# Designing an antibody against a WGR domain-containing protein

A tryptophan sits on a helix of our target, a WGR domain-containing protein from Burkholderiales. It shares the binding site with two phenylalanines on a strand and several charged side chains.

Target sequence: MKTNREQPFAVGKYLVSPLSRRIDAGGFAASVSIRSGRGTGTHDRVFRFAASFDTREGALRHAAEQGREWAQRALLA

Starting antibody Fv: VH: QVQLVQSGAEVKKPGASVKVSCKAFGYTSTNAYMHWVRQAPGQGLEWVGWIYIKSDMLNYAQKFQGRVTMTRDTSISTAYMELSRLRSDDTAVYYCARAEDTTGGMDIWGQGTMVTVSS VL: DIQMTQSPSSVSASVGDRVTIACRASESVSNKLNWYQQRPGKAPQLLIYAASNLQSGVPSRFSGSGSGTDFTLTINSLQPEDFATYYCQQGDNFIFTFGGGTKLEIK

Predicted starting complex, target first:
Amino acid sequence: MKTNREQPFAVGKYLVSPLSRRIDAGGFAASVSIRSGRGTGTHDRVFRFAASFDTREGALRHAAEQGREWAQRALLA
Amino acid sequence: QVQLVQSGAEVKKPGASVKVSCKAFGYTSTNAYMHWVRQAPGQGLEWVGWIYIKSDMLNYAQKFQGRVTMTRDTSISTAYMELSRLRSDDTAVYYCARAEDTTGGMDIWGQGTMVTVSS
Amino acid sequence: DIQMTQSPSSVSASVGDRVTIACRASESVSNKLNWYQQRPGKAPQLLIYAASNLQSGVPSRFSGSGSGTDFTLTINSLQPEDFATYYCQQGDNFIFTFGGGTKLEIK
């Protein structure tokens, strides 16, 4: 793991942070932290993904792509 | 219009697993959430979790973390919920229910799948 | 998780009555509150979404109101088909919680 693939990015009011975790069966799980609000009104949720990945980079890329799409949809709601 | 058709009733022993399927028919949008909601006999509704159909992003109720797995296969318009290490208080009707982005509510429900866990 | 307290747990009423069911959230859910009807032996059906919007095909005698923590479902001029169990459900922050239900019985 030579690059920081976990850099957060903004989608409107949401701060999207891709995450990965090595899993016991081998490979990597993906999740995404989505934060909105400021101070005491901050909401921070971690959503998971069903898929597993051969690489940490693959897990992070999936989390970033799907987290962005989700946040874009949530802003339209 | 969209219909959700679930797999048939299951009878299981404690410690086993069950996997319920939910197939969508008719017009379907991938920009929707598939929820799973259960109802024990004579009891209220209990949310289990959701999976986003367009992707595999999901969120489980805390109570089910570690025992539930939700998946979907968009090529056959089917969502799945698997519950492991079953115990007698998992006996319930399990519903799938779809929420479209535009409505915010669970506007399409499957017929329910009875799962009975008995020794 | 946000807890939803629904009251009363049951109510007996006559055809033609006006019935009000309350739902209280342990913290604000803004307008992210939905109402469902469940007839015996059937799946739930959506009645009201986003606190006050009537779902397509639902009779206008149903209405919802409230925001934040306190919500109300009102049924005006109760009909025989309205005897069922009613659930509120919050979906704020993409975690979903149902109220305990209100069974509406014919008097």

Every structure and binding outcome here is computed, and none is measured. Residues are numbered sequentially along each chain, not by an antibody convention. Each trial mutates the parent sequence, meaning the best design so far, and is compared with it.

At the start, the heavy-chain CDR-H2 loop makes backbone hydrogen bonds with target Arg48 and Ala50. Heavy-chain Met57 and light-chain Phe94 both rest against target Phe47 and Trp70.

## Trial 1

Do heavy-chain Ser55 to Arg and Leu58 to Val, with light-chain Phe94 to Leu, make binding less effective?

Prediction: Yes, much less effective. In the parent, these positions touch target Gln66, Arg48 and Ala50, and Phe47 and Trp70, respectively. The mutant has no reliable modelled pose, so contacts cannot explain the loss.

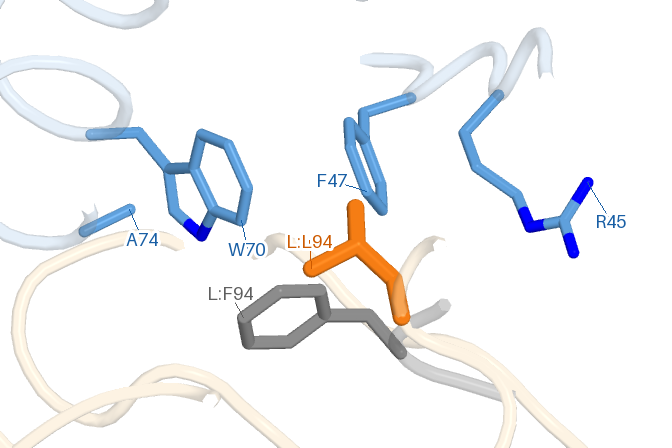
Light-chain Phe94 to Leu, with the old side chain gray, the new one orange, and target Arg45, Phe47, Trp70 and Ala74 blue. The close-ups each come from a single predicted structure, whose polar contacts are dashed; the description keeps to bonds found in a majority of the models.

## Trial 2

What should we expect from heavy-chain Trp50 to Tyr, with light-chain Asn93 to Trp and Phe94 to Ile?

Prediction: Probably far weaker binding. Two rings that meet target Phe47 change together, along with a neighbour of target Arg45. Disturbed aromatic packing is plausible, but the new pose is too uncertain to tell.

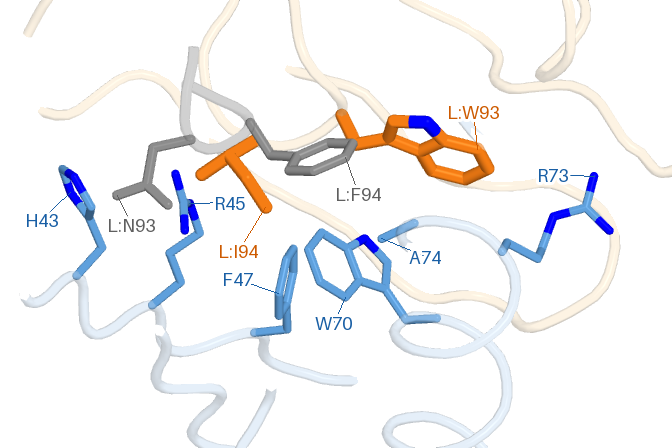
Light-chain Asn93 to Trp and Phe94 to Ile, near target His43, Arg45, Phe47 and Trp70.

## Trial 3

Should we worry about heavy-chain Ala32 to Tyr?

Prediction: Yes, binding worsens. Neither side chain steadily touches the target, and heavy-chain Tyr52 even gains a hydrogen bond to target Arg73. The contacts leave this result unexplained.

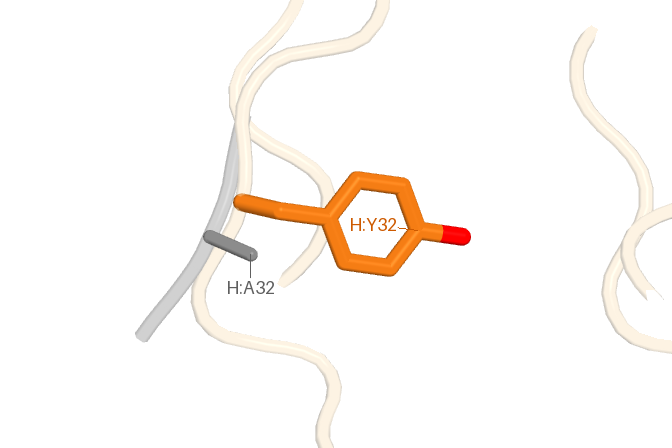
Heavy-chain Ala32 to Tyr, with no target residue close enough to draw.

## Trial 4

Do heavy-chain Tyr52 to Arg and Thr103 to Asn, with light-chain Asn93 to Asp, reduce binding?

Prediction: No, they increase it, and all three enter the parent sequence. Light-chain Asn93 merely rests against target Arg45. Asp is similar in size but negatively charged, and it adds a salt bridge to that arginine and a hydrogen bond to target His43.

Heavy-chain Arg52 replaces a glancing contact with a positive charge close to target Arg73, while heavy-chain position 103 makes no steady contact either way. Heavy-chain Lys54 also loses its salt bridge to target Glu69. The new aspartate is an appealing explanation for the gain, but no trial isolates it.

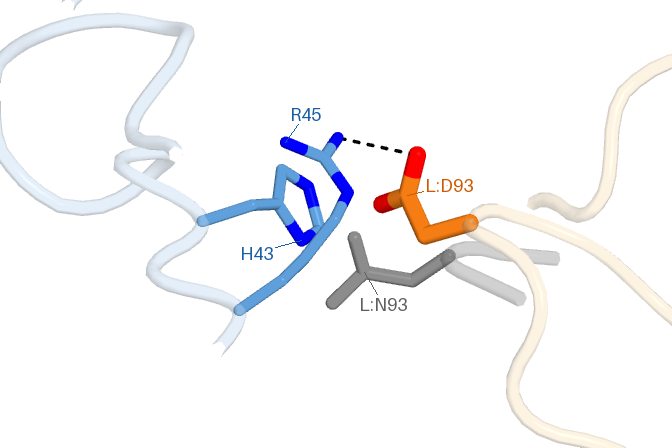
Light-chain Asn93 to Asp, beside target His43 and Arg45.

## Trial 5

What is the effect of heavy-chain Asp56 to Pro and Asp101 to Glu, with light-chain Phe94 to Ser?

Prediction: Negative, and strongly so. The proline keeps a backbone hydrogen bond to target Ala50 but loses the bonds to target Ala51 and His62. The serine gives up target Trp70, while the glutamate preserves a salt bridge to target Arg73. Several losses may contribute.

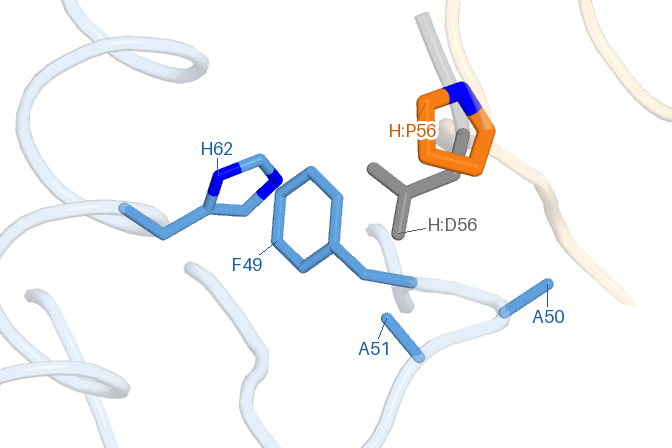
Heavy-chain Asp56 to Pro, beside target Phe49, Ala50, Ala51 and His62.

## Trial 6

Do heavy-chain Tyr33 to Phe and Asn59 to Phe, with light-chain Phe94 to Met, make the binder less effective?

Prediction: Yes, far less effective. Yet contacts spread: heavy-chain Phe59 adds target Arg45 and Val46, and light-chain Met94 adds target Ile34 and Arg45. These gains do not explain the drop, and touching more residues need not mean fitting better.

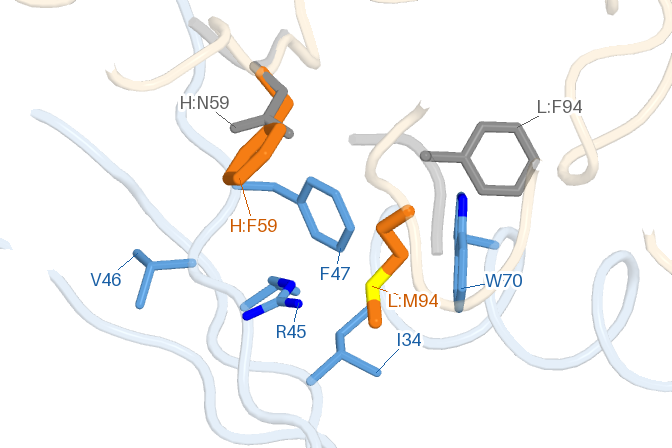
Light-chain Phe94 to Met and heavy-chain Asn59 to Phe, with target Ile34, Arg45, Val46, Phe47 and Trp70.

## Trial 7

What is the expected outcome of heavy-chain Asn31 to Asp and Asp56 to Leu, with light-chain Phe94 to Gly?

Prediction: Probably about the same binding, so the parent stays. The leucine loses hydrogen bonds to target Ala51 and His62, and the glycine only grazes target Phe47 and Trp70. Gains may compensate: heavy-chain Asp31 forms a salt bridge with target Arg73, albeit near negative target Glu69, and heavy-chain Ser55 bonds to target His62 and Gln66.

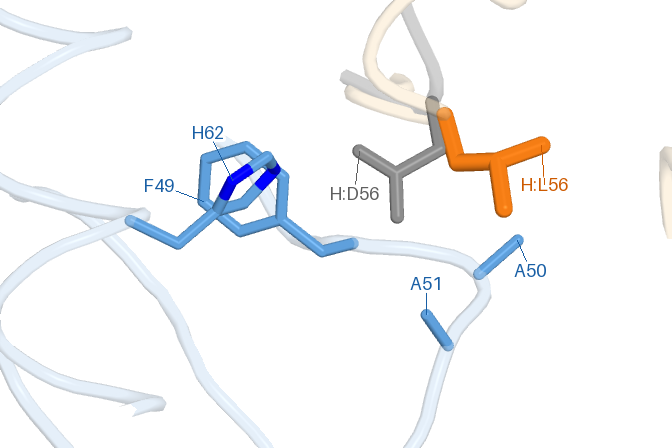
Heavy-chain Asp56 to Leu, beside target Phe49, Ala50, Ala51 and His62.

## Trial 8

Are heavy-chain Ile53 to Pro, Leu58 to Ile and Thr102 to Tyr cause for concern?

Prediction: Yes, binding worsens sharply. The new isoleucine keeps the backbone bond to target Arg48 but loses target Ala50. The other two positions make no steady contact before or after. Heavy-chain Asp56 also loses its hold on target Phe49 and His62, suggesting a distorted CDR-H2.

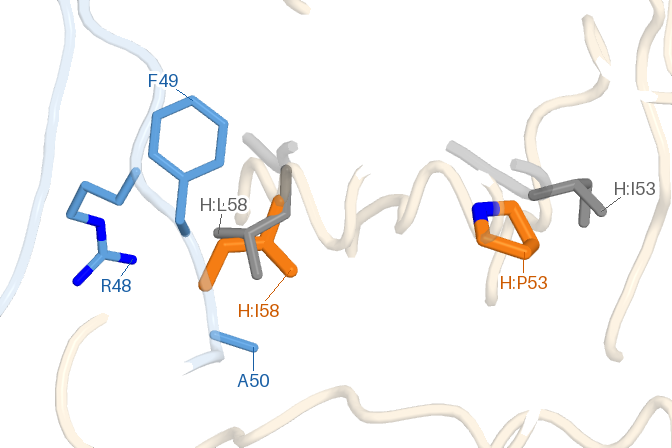
Heavy-chain Leu58 to Ile and Ile53 to Pro, with target Arg48, Phe49 and Ala50.

## Trial 9

Does heavy-chain Thr102 to Pro reduce binding?

Prediction: Yes, it does. Neither residue steadily contacts the target, so the interface offers no explanation. Proline may restrict the CDR-H3 backbone unfavorably.

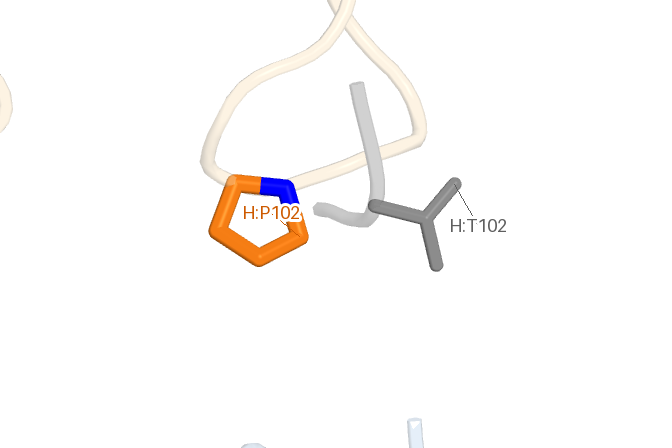
Heavy-chain Thr102 to Pro, with the old binder overlaid on the new pose and no target residue close enough to draw.

## Trial 10

How does heavy-chain Asp101 to Gly affect binding?

Prediction: Positively, and the mutation joins the parent sequence. The aspartate forms a salt bridge with target Arg73, whereas glycine makes no steady contact, so contacts alone cannot explain the gain. Perhaps glycine lets CDR-H3 relax, or the bridge does not repay the cost of pulling water away from its charges.

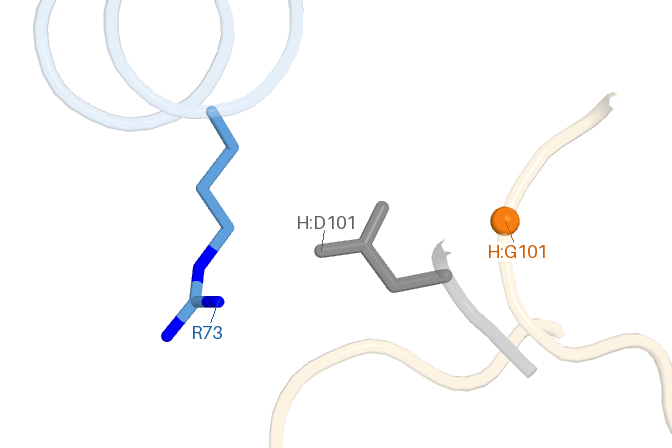
Heavy-chain Asp101 to Gly, near target Arg73.

## Trial 11

Does heavy-chain Thr102 to Pro make this new parent less effective at binding?

Prediction: Yes, less effective here too. The position still has no steady contact, but light-chain Asp93 loses its hydrogen bond to target His43 and some packing, hinting at an indirect effect.

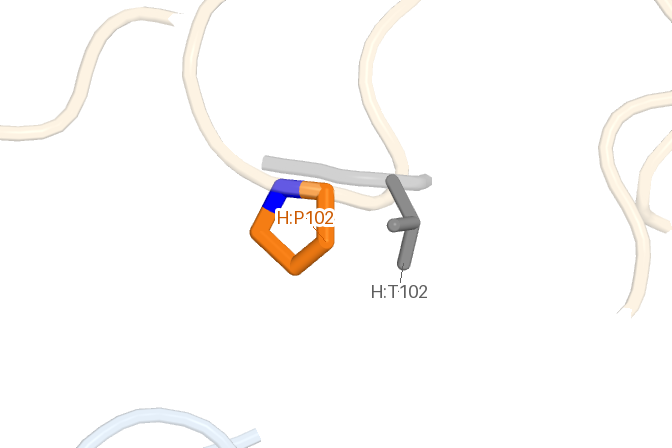
Heavy-chain Thr102 to Pro, with no target residue near enough to show.

## Trial 12

What should we expect from heavy-chain Asn31 to Asp, Asp56 to Leu and Thr102 to Pro?

Prediction: Probably greatly diminished binding. The pose shifts, with the proline meeting target Trp70 and Ala74 and the new aspartate pairing with target Arg73. The losses may outweigh this: the leucine lacks the bond to target His62, and light-chain Asp93 loses its salt bridge to target Arg45.

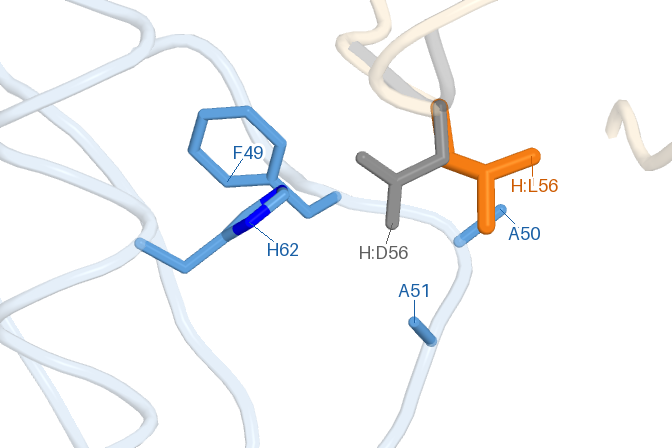
Heavy-chain Asp56 to Leu, with target Phe49, Ala50, Ala51 and His62.

## Trial 13

Should we worry about heavy-chain Arg52 to Asn, with light-chain Asp93 to Glu and Phe94 to Gly?

Prediction: Yes, binding declines. The longer glutamate keeps the salt bridge to target Arg45 and reaches target Lys13, Tyr14 and Ser36. However, the asparagine loses the bridge that heavy-chain Arg52 makes to target Glu69 in this parent, and the glycine surrenders most aromatic packing. Either loss could matter.

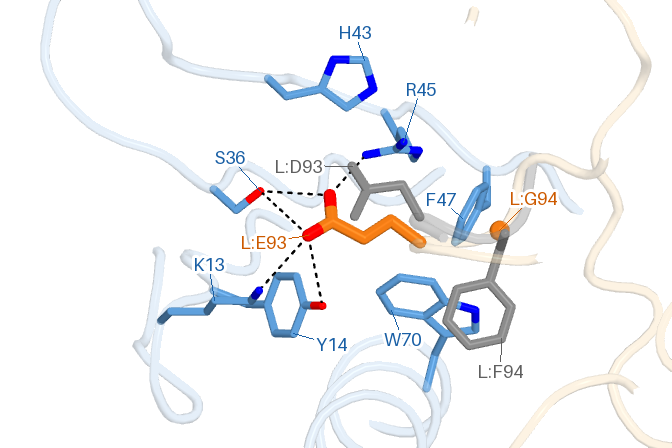
Light-chain Asp93 to Glu and Phe94 to Gly, old binder overlaid on the new pose, with target Lys13, Tyr14, Ser36, Arg45, Phe47 and Trp70.

## Trial 14

Do heavy-chain Tyr33 to Asp and Leu58 to Tyr, with light-chain Asp93 to Gln, reduce binding?

Prediction: Yes, severely. The original residues supply a hydrogen bond to target Trp70, packing along target Arg48 through Ala50, and a salt bridge to target Arg45. Without a trustworthy new pose, the cause remains unclear.

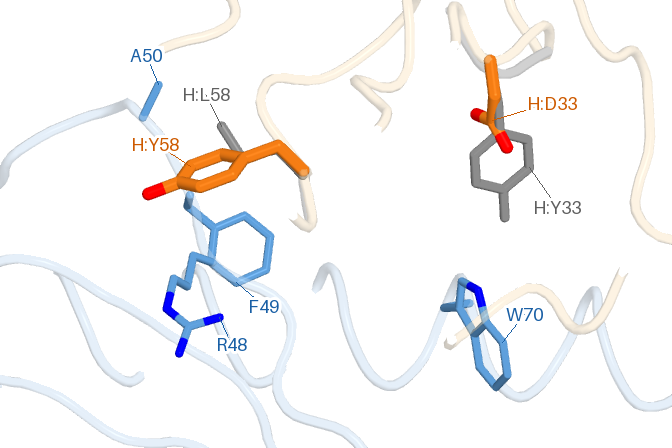
Heavy-chain Leu58 to Tyr and Tyr33 to Asp, with target Arg48, Phe49, Ala50 and Trp70.

## Trial 15

What is the effect of heavy-chain Asp56 to Leu alone?

Prediction: Negative, by a wide margin. The mutant cannot be placed with confidence. Leucine's side chain cannot replace aspartate's hydrogen bonds around target Ala50, Ala51 and His62, which may explain the loss. Its tolerance in trial 7 presumably depends on the accompanying mutations or the earlier parent.

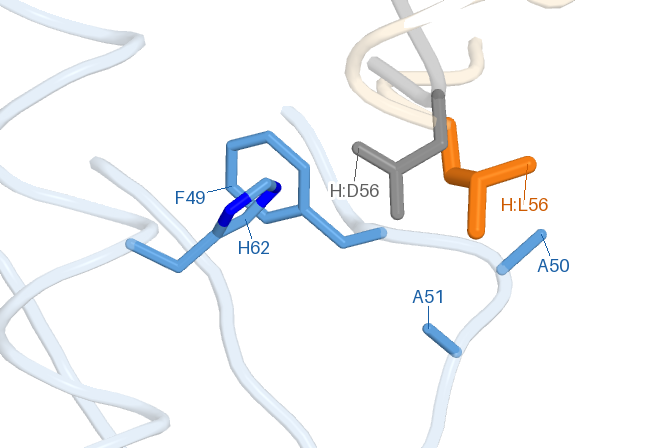
Heavy-chain Asp56 to Leu, near target Phe49, Ala50, Ala51 and His62.

## Trial 16

Does heavy-chain Met57 to Ile make binding less effective?

Prediction: Yes, much less effective. Both residues touch target Phe47, Phe49 and Trp70, but only methionine reaches target Gln66. Its long, flexible side chain probably fits between strand and helix better than a shorter, branched one.

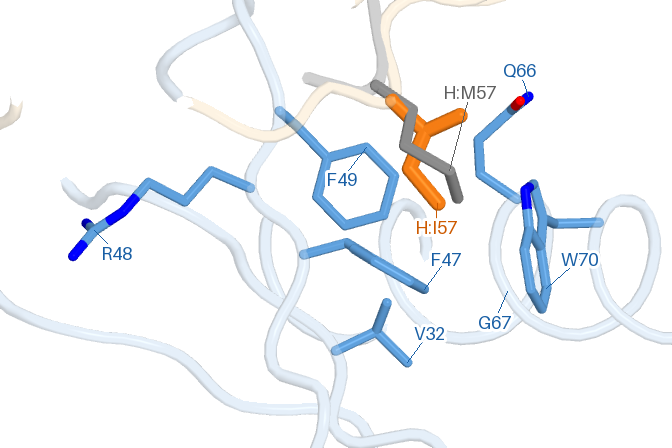
Heavy-chain Met57 to Ile, among target Phe47, Phe49, Gln66 and Trp70.

## Trial 17

What is the expected outcome of heavy-chain Asp56 to Ile?

Prediction: Probably much weaker binding. Isoleucine lies against target Phe49, Ala50 and Ala51 and keeps the backbone-to-backbone bond, but the other hydrogen bonds vanish. Light-chain Asp93 also loses its bridge to target Arg45. Nonpolar packing seems a poor substitute here.

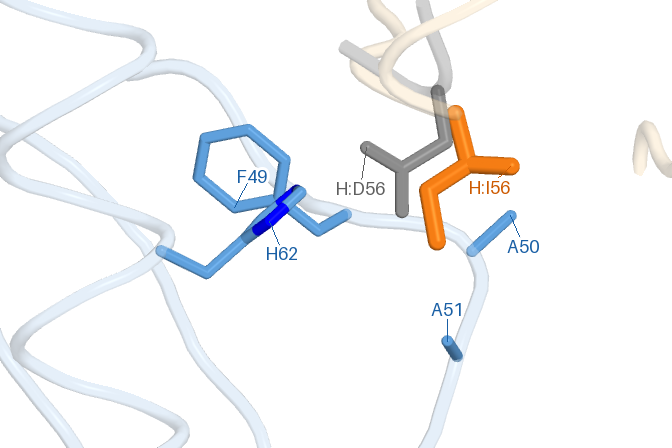
Heavy-chain Asp56 to Ile, beside target Phe49, Ala50, Ala51 and His62.

## Trial 18

Is heavy-chain Met57 to Phe cause for concern?

Prediction: Yes, binding falls steeply. No dependable pose emerges. A rigid ring may not fit where methionine threads among the target's aromatic residues, which again suggests that shape matters as well as hydrophobicity.

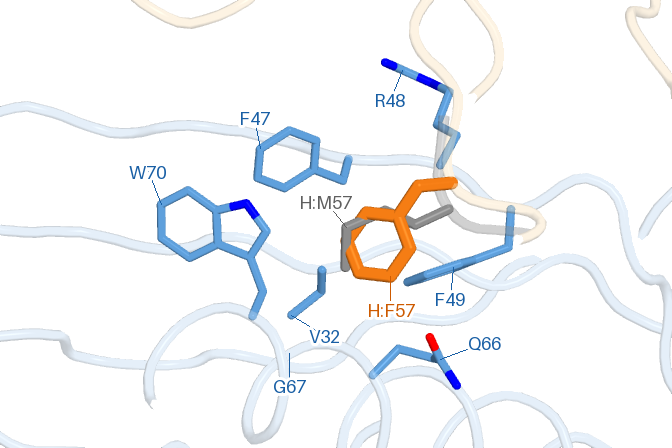
Heavy-chain Met57 to Phe, among target Phe47, Phe49, Gln66 and Trp70.

## What this target wants

The best design comes from trial 10 and is predicted to bind far better than the start. It carries heavy-chain Tyr52 to Arg, Asp101 to Gly and Thr103 to Asn, plus light-chain Asn93 to Asp.

Final sequence: VH: QVQLVQSGAEVKKPGASVKVSCKAFGYTSTNAYMHWVRQAPGQGLEWVGWIRIKSDMLNYAQKFQGRVTMTRDTSISTAYMELSRLRSDDTAVYYCARAEGTNGGMDIWGQGTMVTVSS VL: DIQMTQSPSSVSASVGDRVTIACRASESVSNKLNWYQQRPGKAPQLLIYAASNLQSGVPSRFSGSGSGTDFTLTINSLQPEDFATYYCQQGDDFIFTFGGGTKLEIK

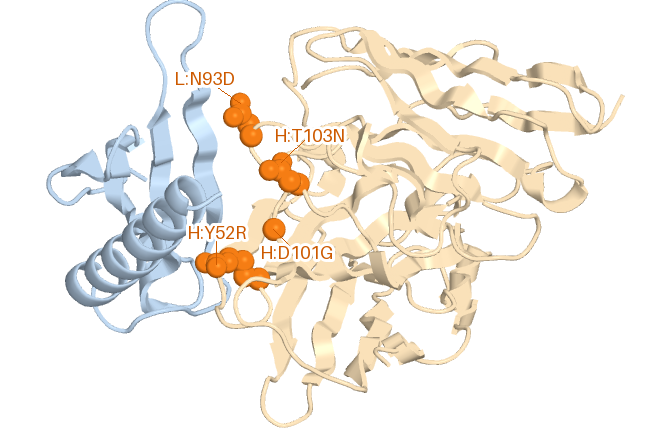
The final complex, with the target pale blue, the binder pale orange and side chains that differ from the start as orange spheres.

The predictions favor an interface built on heavy-chain CDR-H2. Single mutations support its flexible Met57 among target Phe47, Phe49 and Trp70, and its hydrogen-bonding Asp56 beside target Ala50, Ala51 and His62. Heavy-chain Leu58 adds backbone pairing with target Arg48, while heavy-chain Trp50 and Tyr33 meet target Phe47 and Trp70, respectively.

Less certainly, since they change only in combinations, the predictions favor an acidic light-chain position 93 facing target Arg45, heavy-chain Arg52 near target Glu69, and an aromatic light-chain Phe94, although one combination tolerates glycine there.

In the heavy chain, they favor glycine over aspartate at position 101, even at the price of a salt bridge. They also favor avoiding proline at 102, nonpolar replacements at 56, and branched or aromatic side chains at 57.